Changing a minibinder's side chains against indole-3-glycerol-phosphate synthase

The target was a bacterial indole-3-glycerol-phosphate synthase: MKSLDKILNSNISEIGFNKHNNENHSKLSIIGLTTQSINFDKFDCDSFVSDFYDPKSNKSFGKYISKNDTNDSVEKFDFIIIINPENSNINFFSYDNPIGFQIKHDLEISDLRLSTLDSLNFDICIYEASDINISNLNNILSIKDKINSIRSNWFIYLDKKDYSEDNLQFIYDLGFIGIVINLDKINIKDFKNIKKMTNKVRDSKNGKI

The starting binder had 69 residues: MSEEEERRFERRYARLFAFNRQMRDALERNPGLSPETREERKRDIRRRALRELIRIAQELAAARRAARR

In silico complex, binder last:
Amino acid sequence: MKSLDKILNSNISEIGFNKHNNENHSKLSIIGLTTQSINFDKFDCDSFVSDFYDPKSNKSFGKYISKNDTNDSVEKFDFIIIINPENSNINFFSYDNPIGFQIKHDLEISDLRLSTLDSLNFDICIYEASDINISNLNNILSIKDKINSIRSNWFIYLDKKDYSEDNLQFIYDLGFIGIVINLDKINIKDFKNIKKMTNKVRDSKNGKI
Amino acid sequence: MSEEEERRFERRYARLFAFNRQMRDALERNPGLSPETREERKRDIRRRALRELIRIAQELAAARRAARR
């Protein structure tokens, strides 16, 4: 059974949690998302989401659930992400590893649906917001409504251009513990720049927003 | 379906959500659990909640069918 802590922080070992260089650990975890078979070692992510599982990697691999997936087809993966409940079989809740849920930015989602999602105890939630301006007040309020209503380990998924140093600090202050980067749409130089910026994020004196 | 019947189903959902949250809070506050045990117990809570959600949804659907005829 795969540990959630290892999925969220690739630097954790089973022995020596909180390595002596703890102040060097990023406050924001990175999930690398790809639809292609790539050299995963080139990208220093905490975990990956892909249709491809690399058994030689020491990183965790998750999979988006598609219409054709079954519990057998995803058994080898370290976690799964449900992205479309209309196409997802409830039998996936028998899966023995961590289960996540991805939600698209939506200004009108019912309280009943929010409470139902909260009651399912998703280990990871991804807020997909690649098509919106996250600095807009209405969008921020909608984001906070979701992440406060559904208790989980929240990641945000934006276009790479939106992962500036100021935005990454803001994302962390909102309550996100990580980001999703689409590895199909980024070169290694830009990835390394974003990774460097995630390492600069710090706890605010006033706490989270 | 009558407003009173709908309110009864709403109260059942609310009790489920409150009980689920209480169990999760108690689990997170228990310092004696290993990380692995805590995650396993969280999955058990999820499975129980899913069974109850399905049961409530089925009963609600049946009540709605009966009300139409």

The site combined hydrophobic target residues, including Phe93, Ile99, Leu112 and Leu120, with polar ones, including Asp118, Ser119, Asn121, Asp123 and Arg151. Two binder helices lay against it. All structures and binding effects described here were computed, and none was measured in a laboratory. Each trial was compared with the parent, the best design up to that point.

Trial 1 made the change p.Glu39Arg in the binder's second helix, where the glutamate had rested against target Leu4, near the negative Asp123. This was predicted to strengthen binding, and the variant became the parent. The arginine only grazed target Asp5, but binder Lys42 gained a salt bridge to Asp123, and binder Arg47 gained hydrogen bonds to the target backbone at Phe93 and Ser94. Relief of charge repulsion probably mattered more than the arginine itself.

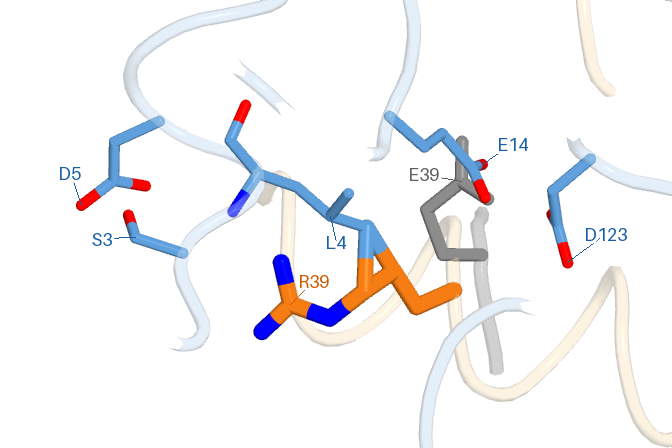
The change p.Glu39Arg, with the old side chain gray, the new one orange and target residues, including Leu4, Asp5 and Asp123, blue. Throughout, dashed lines are the polar contacts of just the one model drawn; the discussion ignores those that don't recur across predictions.

Trial 2 introduced p.Arg24Met in the first helix. The arginine had formed a salt bridge with target Asp118 and hydrogen bonds to Asn121 and the backbone of Asp118 and Arg151, despite the latter's like charge. The change was predicted to be very harmful. Methionine merely lay against Asn121, and binder Arg47 lost its backbone bonds. A nonpolar side chain apparently could not replace arginine's polar network.

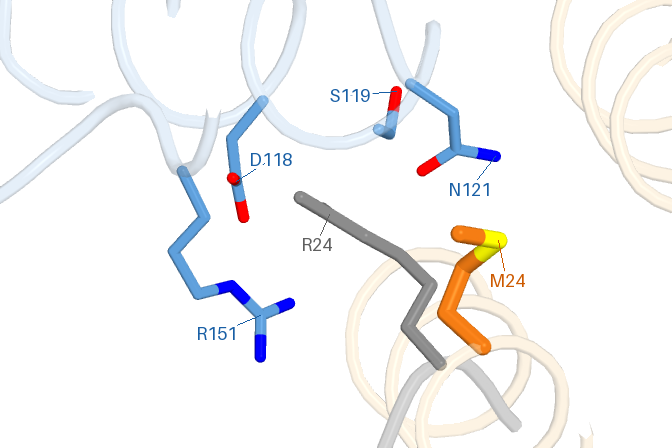
The change p.Arg24Met beside target Asp118, Asn121 and Arg151.

In trial 3, p.Arg39Trp replaced the arginine that brushed target Asp5. It was predicted to be harmless but brought no clear gain, so the parent stayed. Tryptophan packed against target Leu4, Asn97 and Pro98. That added contact made little difference, consistent with removal of the glutamate having been the main benefit here.

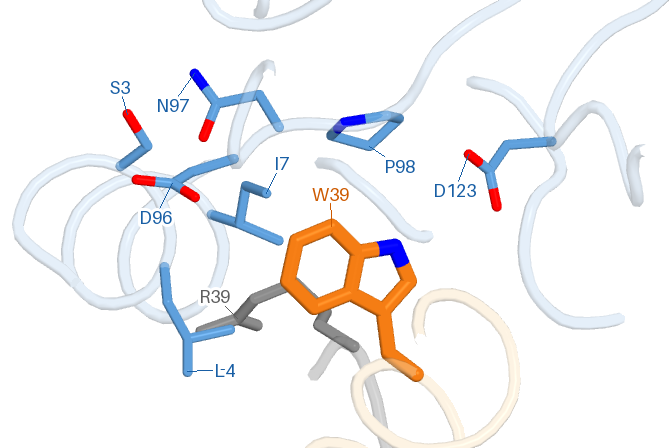
The change p.Arg39Trp near target Leu4, Asn97 and Pro98.

Trial 4 tested p.Arg24Asn, replacing the arginine that linked target Asp118, Asn121 and Arg151. Binding was predicted to weaken greatly, and the binder could not be placed reliably. Asparagine is polar, but probably lacked the reach and charge this position needed.

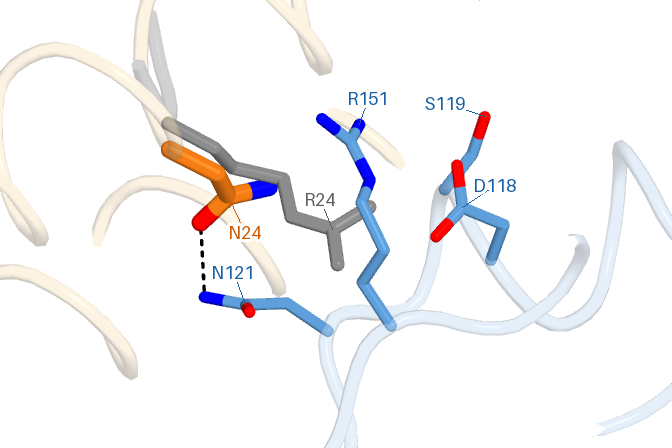
The change p.Arg24Asn with target Asp118, Asn121 and Arg151.

Trial 5 combined p.Arg24Lys + p.Glu28Asn + p.Ile54Arg. In the parent, Arg24 paired with target Asp118, Glu28 paired with target Arg151, and Ile54 touched target Ile90. The set was predicted to be very harmful, and its position on the target was uncertain. Lysine keeps the charge but lacks arginine's broad hydrogen-bonding head, while the other changes removed an acid and a hydrophobic side chain. Any of these could have contributed.

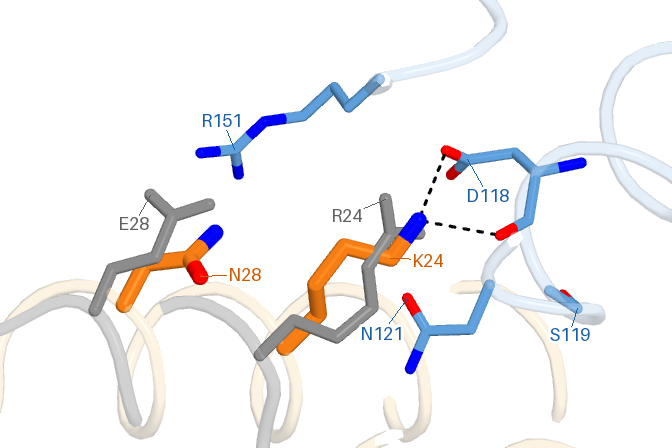
The changes p.Arg24Lys + p.Glu28Asn near target Asp118, Asn121 and Arg151.

Trial 6 brought together p.Arg39His + p.Lys42His + p.Arg68Gly. Binder Arg39 had skimmed target Asp5, Lys42 had bonded to target Asn121 and Asp123, and Arg68, in a loop, had no lasting target contact. The combination was predicted to be helpful, and all three changes were carried forward. His39 nestled against target Met1, Asn97 and Pro98 and hydrogen-bonded to the Asp96 backbone. His42 traded the Asp123 salt bridge for closer engagement of Asn121, while Gly68 stayed out of the interface. Binder Arg43 gained a salt bridge to Asp96. The histidines may have seated the helix better, though no single change could be credited.

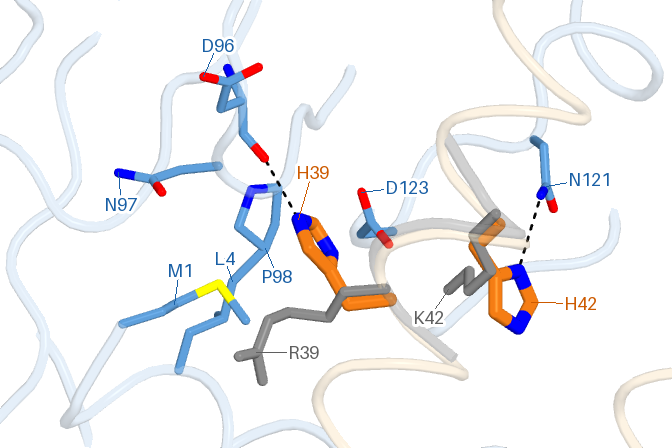
The changes p.Arg39His + p.Lys42His among target Asp96, Asn97, Pro98 and Asn121.

Trial 7 made p.Asn20Val in the first helix, where asparagine had touched target Ser119 and hydrogen-bonded to its backbone. This was predicted to weaken binding sharply. Valine kept the touch without the bond, and binder Arg43 and Arg47 also lost contacts. The amide's hydrogen bond probably helped position the binder.

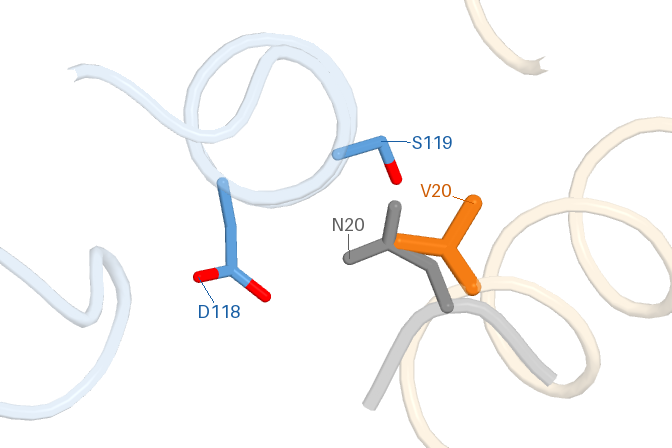
The change p.Asn20Val beside target Asp118 and Ser119.

In trial 8, p.Leu50Tyr altered a second-helix leucine that sat against target Ile90, Phe93 and Leu120. It was predicted to be very harmful, leaving no dependable model of the complex. Tyrosine was plausibly too bulky or too polar for this hydrophobic patch.

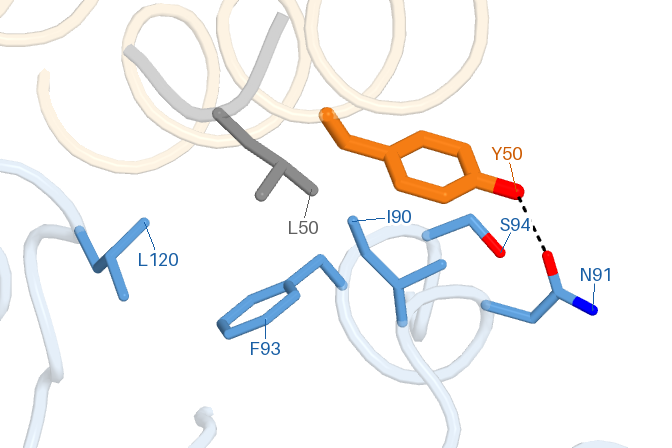
The change p.Leu50Tyr among target Ile90, Phe93 and Leu120.

Trial 9 tried p.Arg24Gln, where the parent's arginine still engaged target Asp118, Asn121 and Arg151. A large weakening of binding was predicted, with no trustworthy placement. Glutamine reaches farther than asparagine but likewise cannot form a salt bridge, which may explain their shared outcome.

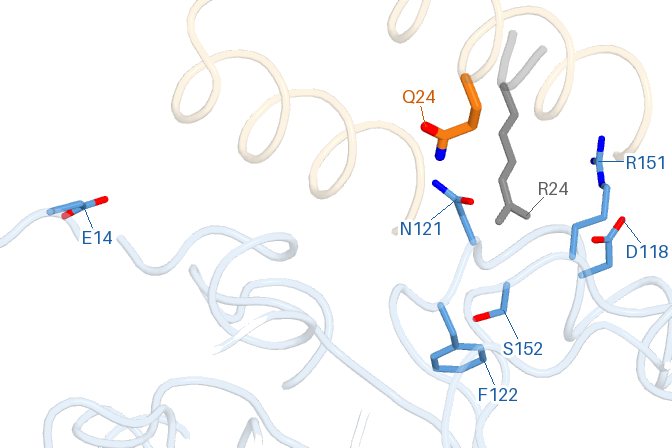
The change p.Arg24Gln near target Asp118, Asn121 and Arg151.

Trial 10 introduced p.Ala49Ser in the second helix, where alanine had rested on target Ser119. The change was predicted to strengthen binding and joined the parent. Serine kept the packing and added a hydrogen bond to the Ser119 backbone. Binder Asn20 gained a hydrogen bond to target Asn121 as binder Arg24 and His42 each lost one, and binder Arg21 reached the backbone of target Ser149. The small hydroxyl probably satisfied a nearby backbone group without crowding it.

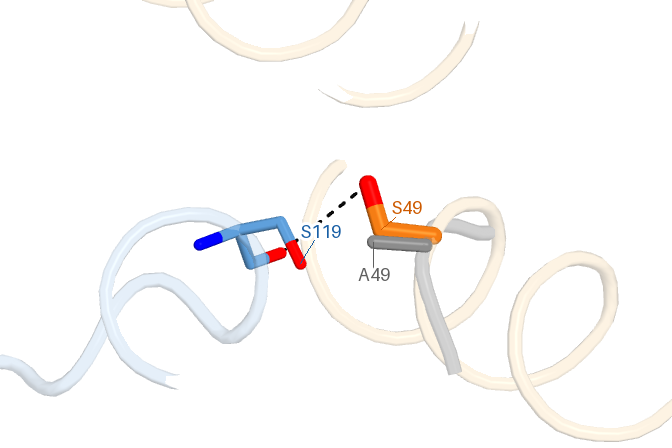
The change p.Ala49Ser beside target Ser119.

Trial 11 combined p.Phe17Tyr + p.Arg43Tyr + p.Arg46Leu. Binder Phe17 had covered target Leu112, Ser115, Thr116 and Ser119, and Arg43 had paired with target Asp96. Binder Arg46 had stretched across target Phe93, Ile99 and Leu120 while bonding to Asn121 and Asp123. Together the changes were predicted to be very harmful, and no reliable arrangement emerged. Removing arginines that faced aspartates was a likely cause, although the effects were not separated.

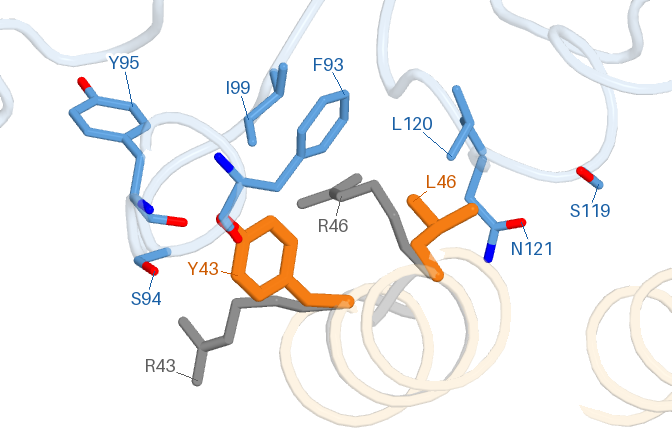
The changes p.Arg43Tyr + p.Arg46Leu, laid onto the parent's pose, near target Phe93, Ile99 and Leu120.

Trial 12 made p.Glu5Gln + p.Glu6Arg + p.Glu52Val, at helical positions without persistent target contacts. These were predicted to be harmless, with no clear benefit, and were not kept. The new side chains also stayed off the target, which probably explains why the shift in charge mattered so little.

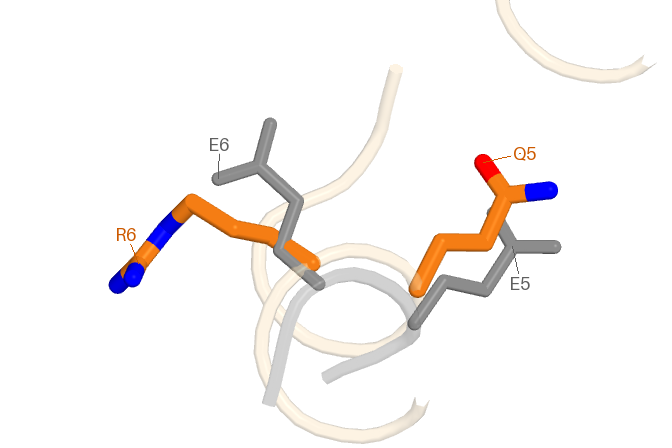
The changes p.Glu5Gln + p.Glu6Arg, with no target residue near enough to draw.

Trial 13 tested p.Arg24Met + p.His39Arg + p.Glu59Asp. Binder Arg24 had contacted target Asp118, Asn121 and Arg151, His39 had met the target loop from Asp96 to Pro98, and Glu59 had no regular partner on the target. The set was predicted to weaken binding. Met24 only touched Asn121, Arg39 bonded to the backbone of target Asn97, and Asp59 remained unengaged. Binder Arg43 also lost its salt bridge. Losing the Arg24 network seemed the likeliest cause.

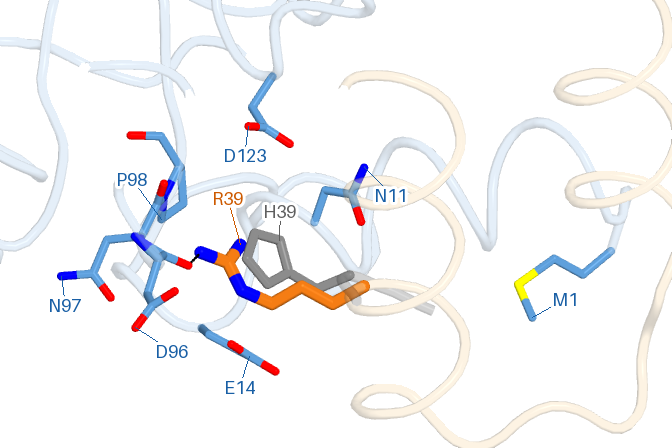
The change p.His39Arg near target Asp96, Asn97 and Pro98.

Trial 14 joined p.Asn20Thr + p.Arg24Gln + p.Arg43Ala. The old residues had bonded, respectively, to target Ser119 and Asn121, to Asp118 and Arg151, and to Asp96. The result was predicted to be very harmful, and the binder's placement was unresolved. Shortening polar contacts on both helices probably removed too much support.

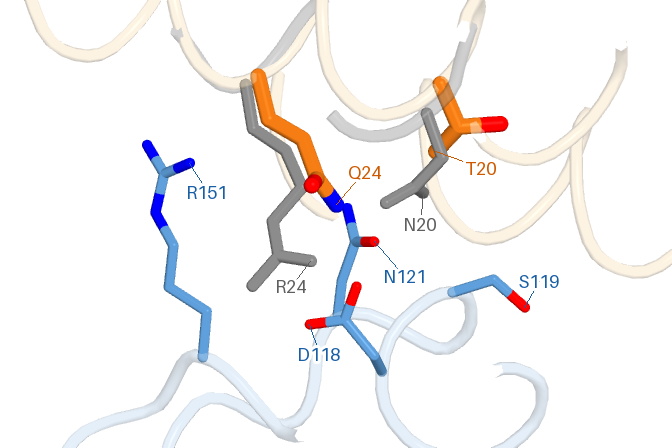
The changes p.Asn20Thr + p.Arg24Gln, laid onto the parent's pose, with target Asp118, Ser119, Asn121 and Arg151.

Trial 15 applied p.Arg24Met alone to the current parent, whose arginine bonded to target Asp118 and Arg151. It was predicted to be harmful, though less severely than in trial 2. Methionine again kept only packing against target Asn121, while binder Arg21 and His42 lost hydrogen bonds. This change alone could therefore have accounted for the decline in trial 13.

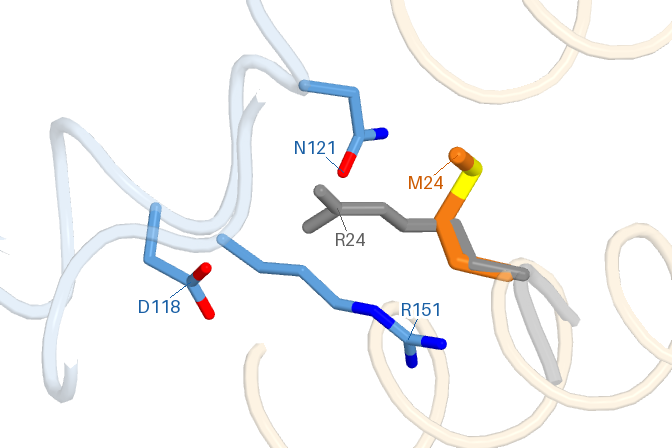
The change p.Arg24Met with target Asp118, Asn121 and Arg151.

The best design came from trial 10 and carried p.Glu39His + p.Lys42His + p.Ala49Ser + p.Arg68Gly. Its interface was modelled confidently, and it was predicted to bind far better than the starting design: MSEEEERRFERRYARLFAFNRQMRDALERNPGLSPETRHERHRDIRRRSLRELIRIAQELAAARRAAGR

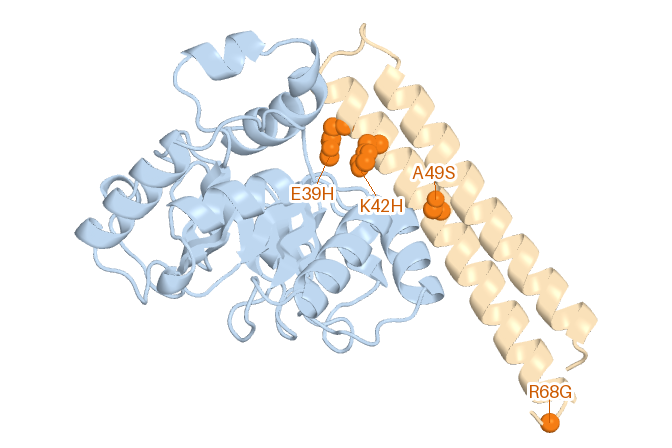
The whole final complex, with the target pale blue, the binder pale orange and side chains that differ from the start as orange spheres.

On the binder's first helix, the predictions favored arginine at 24, facing target Asp118, and asparagine at 20, bonding to the backbone of target Ser119. Every variant lacking either fared worse. On the second helix, they favored serine at 49, also facing Ser119, and leucine over tyrosine at 50, against the hydrophobic patch. Position 39 did better without a negative charge, and histidines at 39 and 42 were favored as part of a combined change.

The modelled interface also rested on binder Phe17 and Ile54 for hydrophobic packing and on Glu28, Arg43 and Arg46 for salt bridges, though these were changed only in groups. Overall, the predictions favored long, positive side chains opposite the target's aspartates and hydrogen bonds to its exposed backbone. They argued against an acid near target Asp123, a bulky polar ring at binder position 50, and trading the hydrogen bonds at 20 or 24 for packing alone.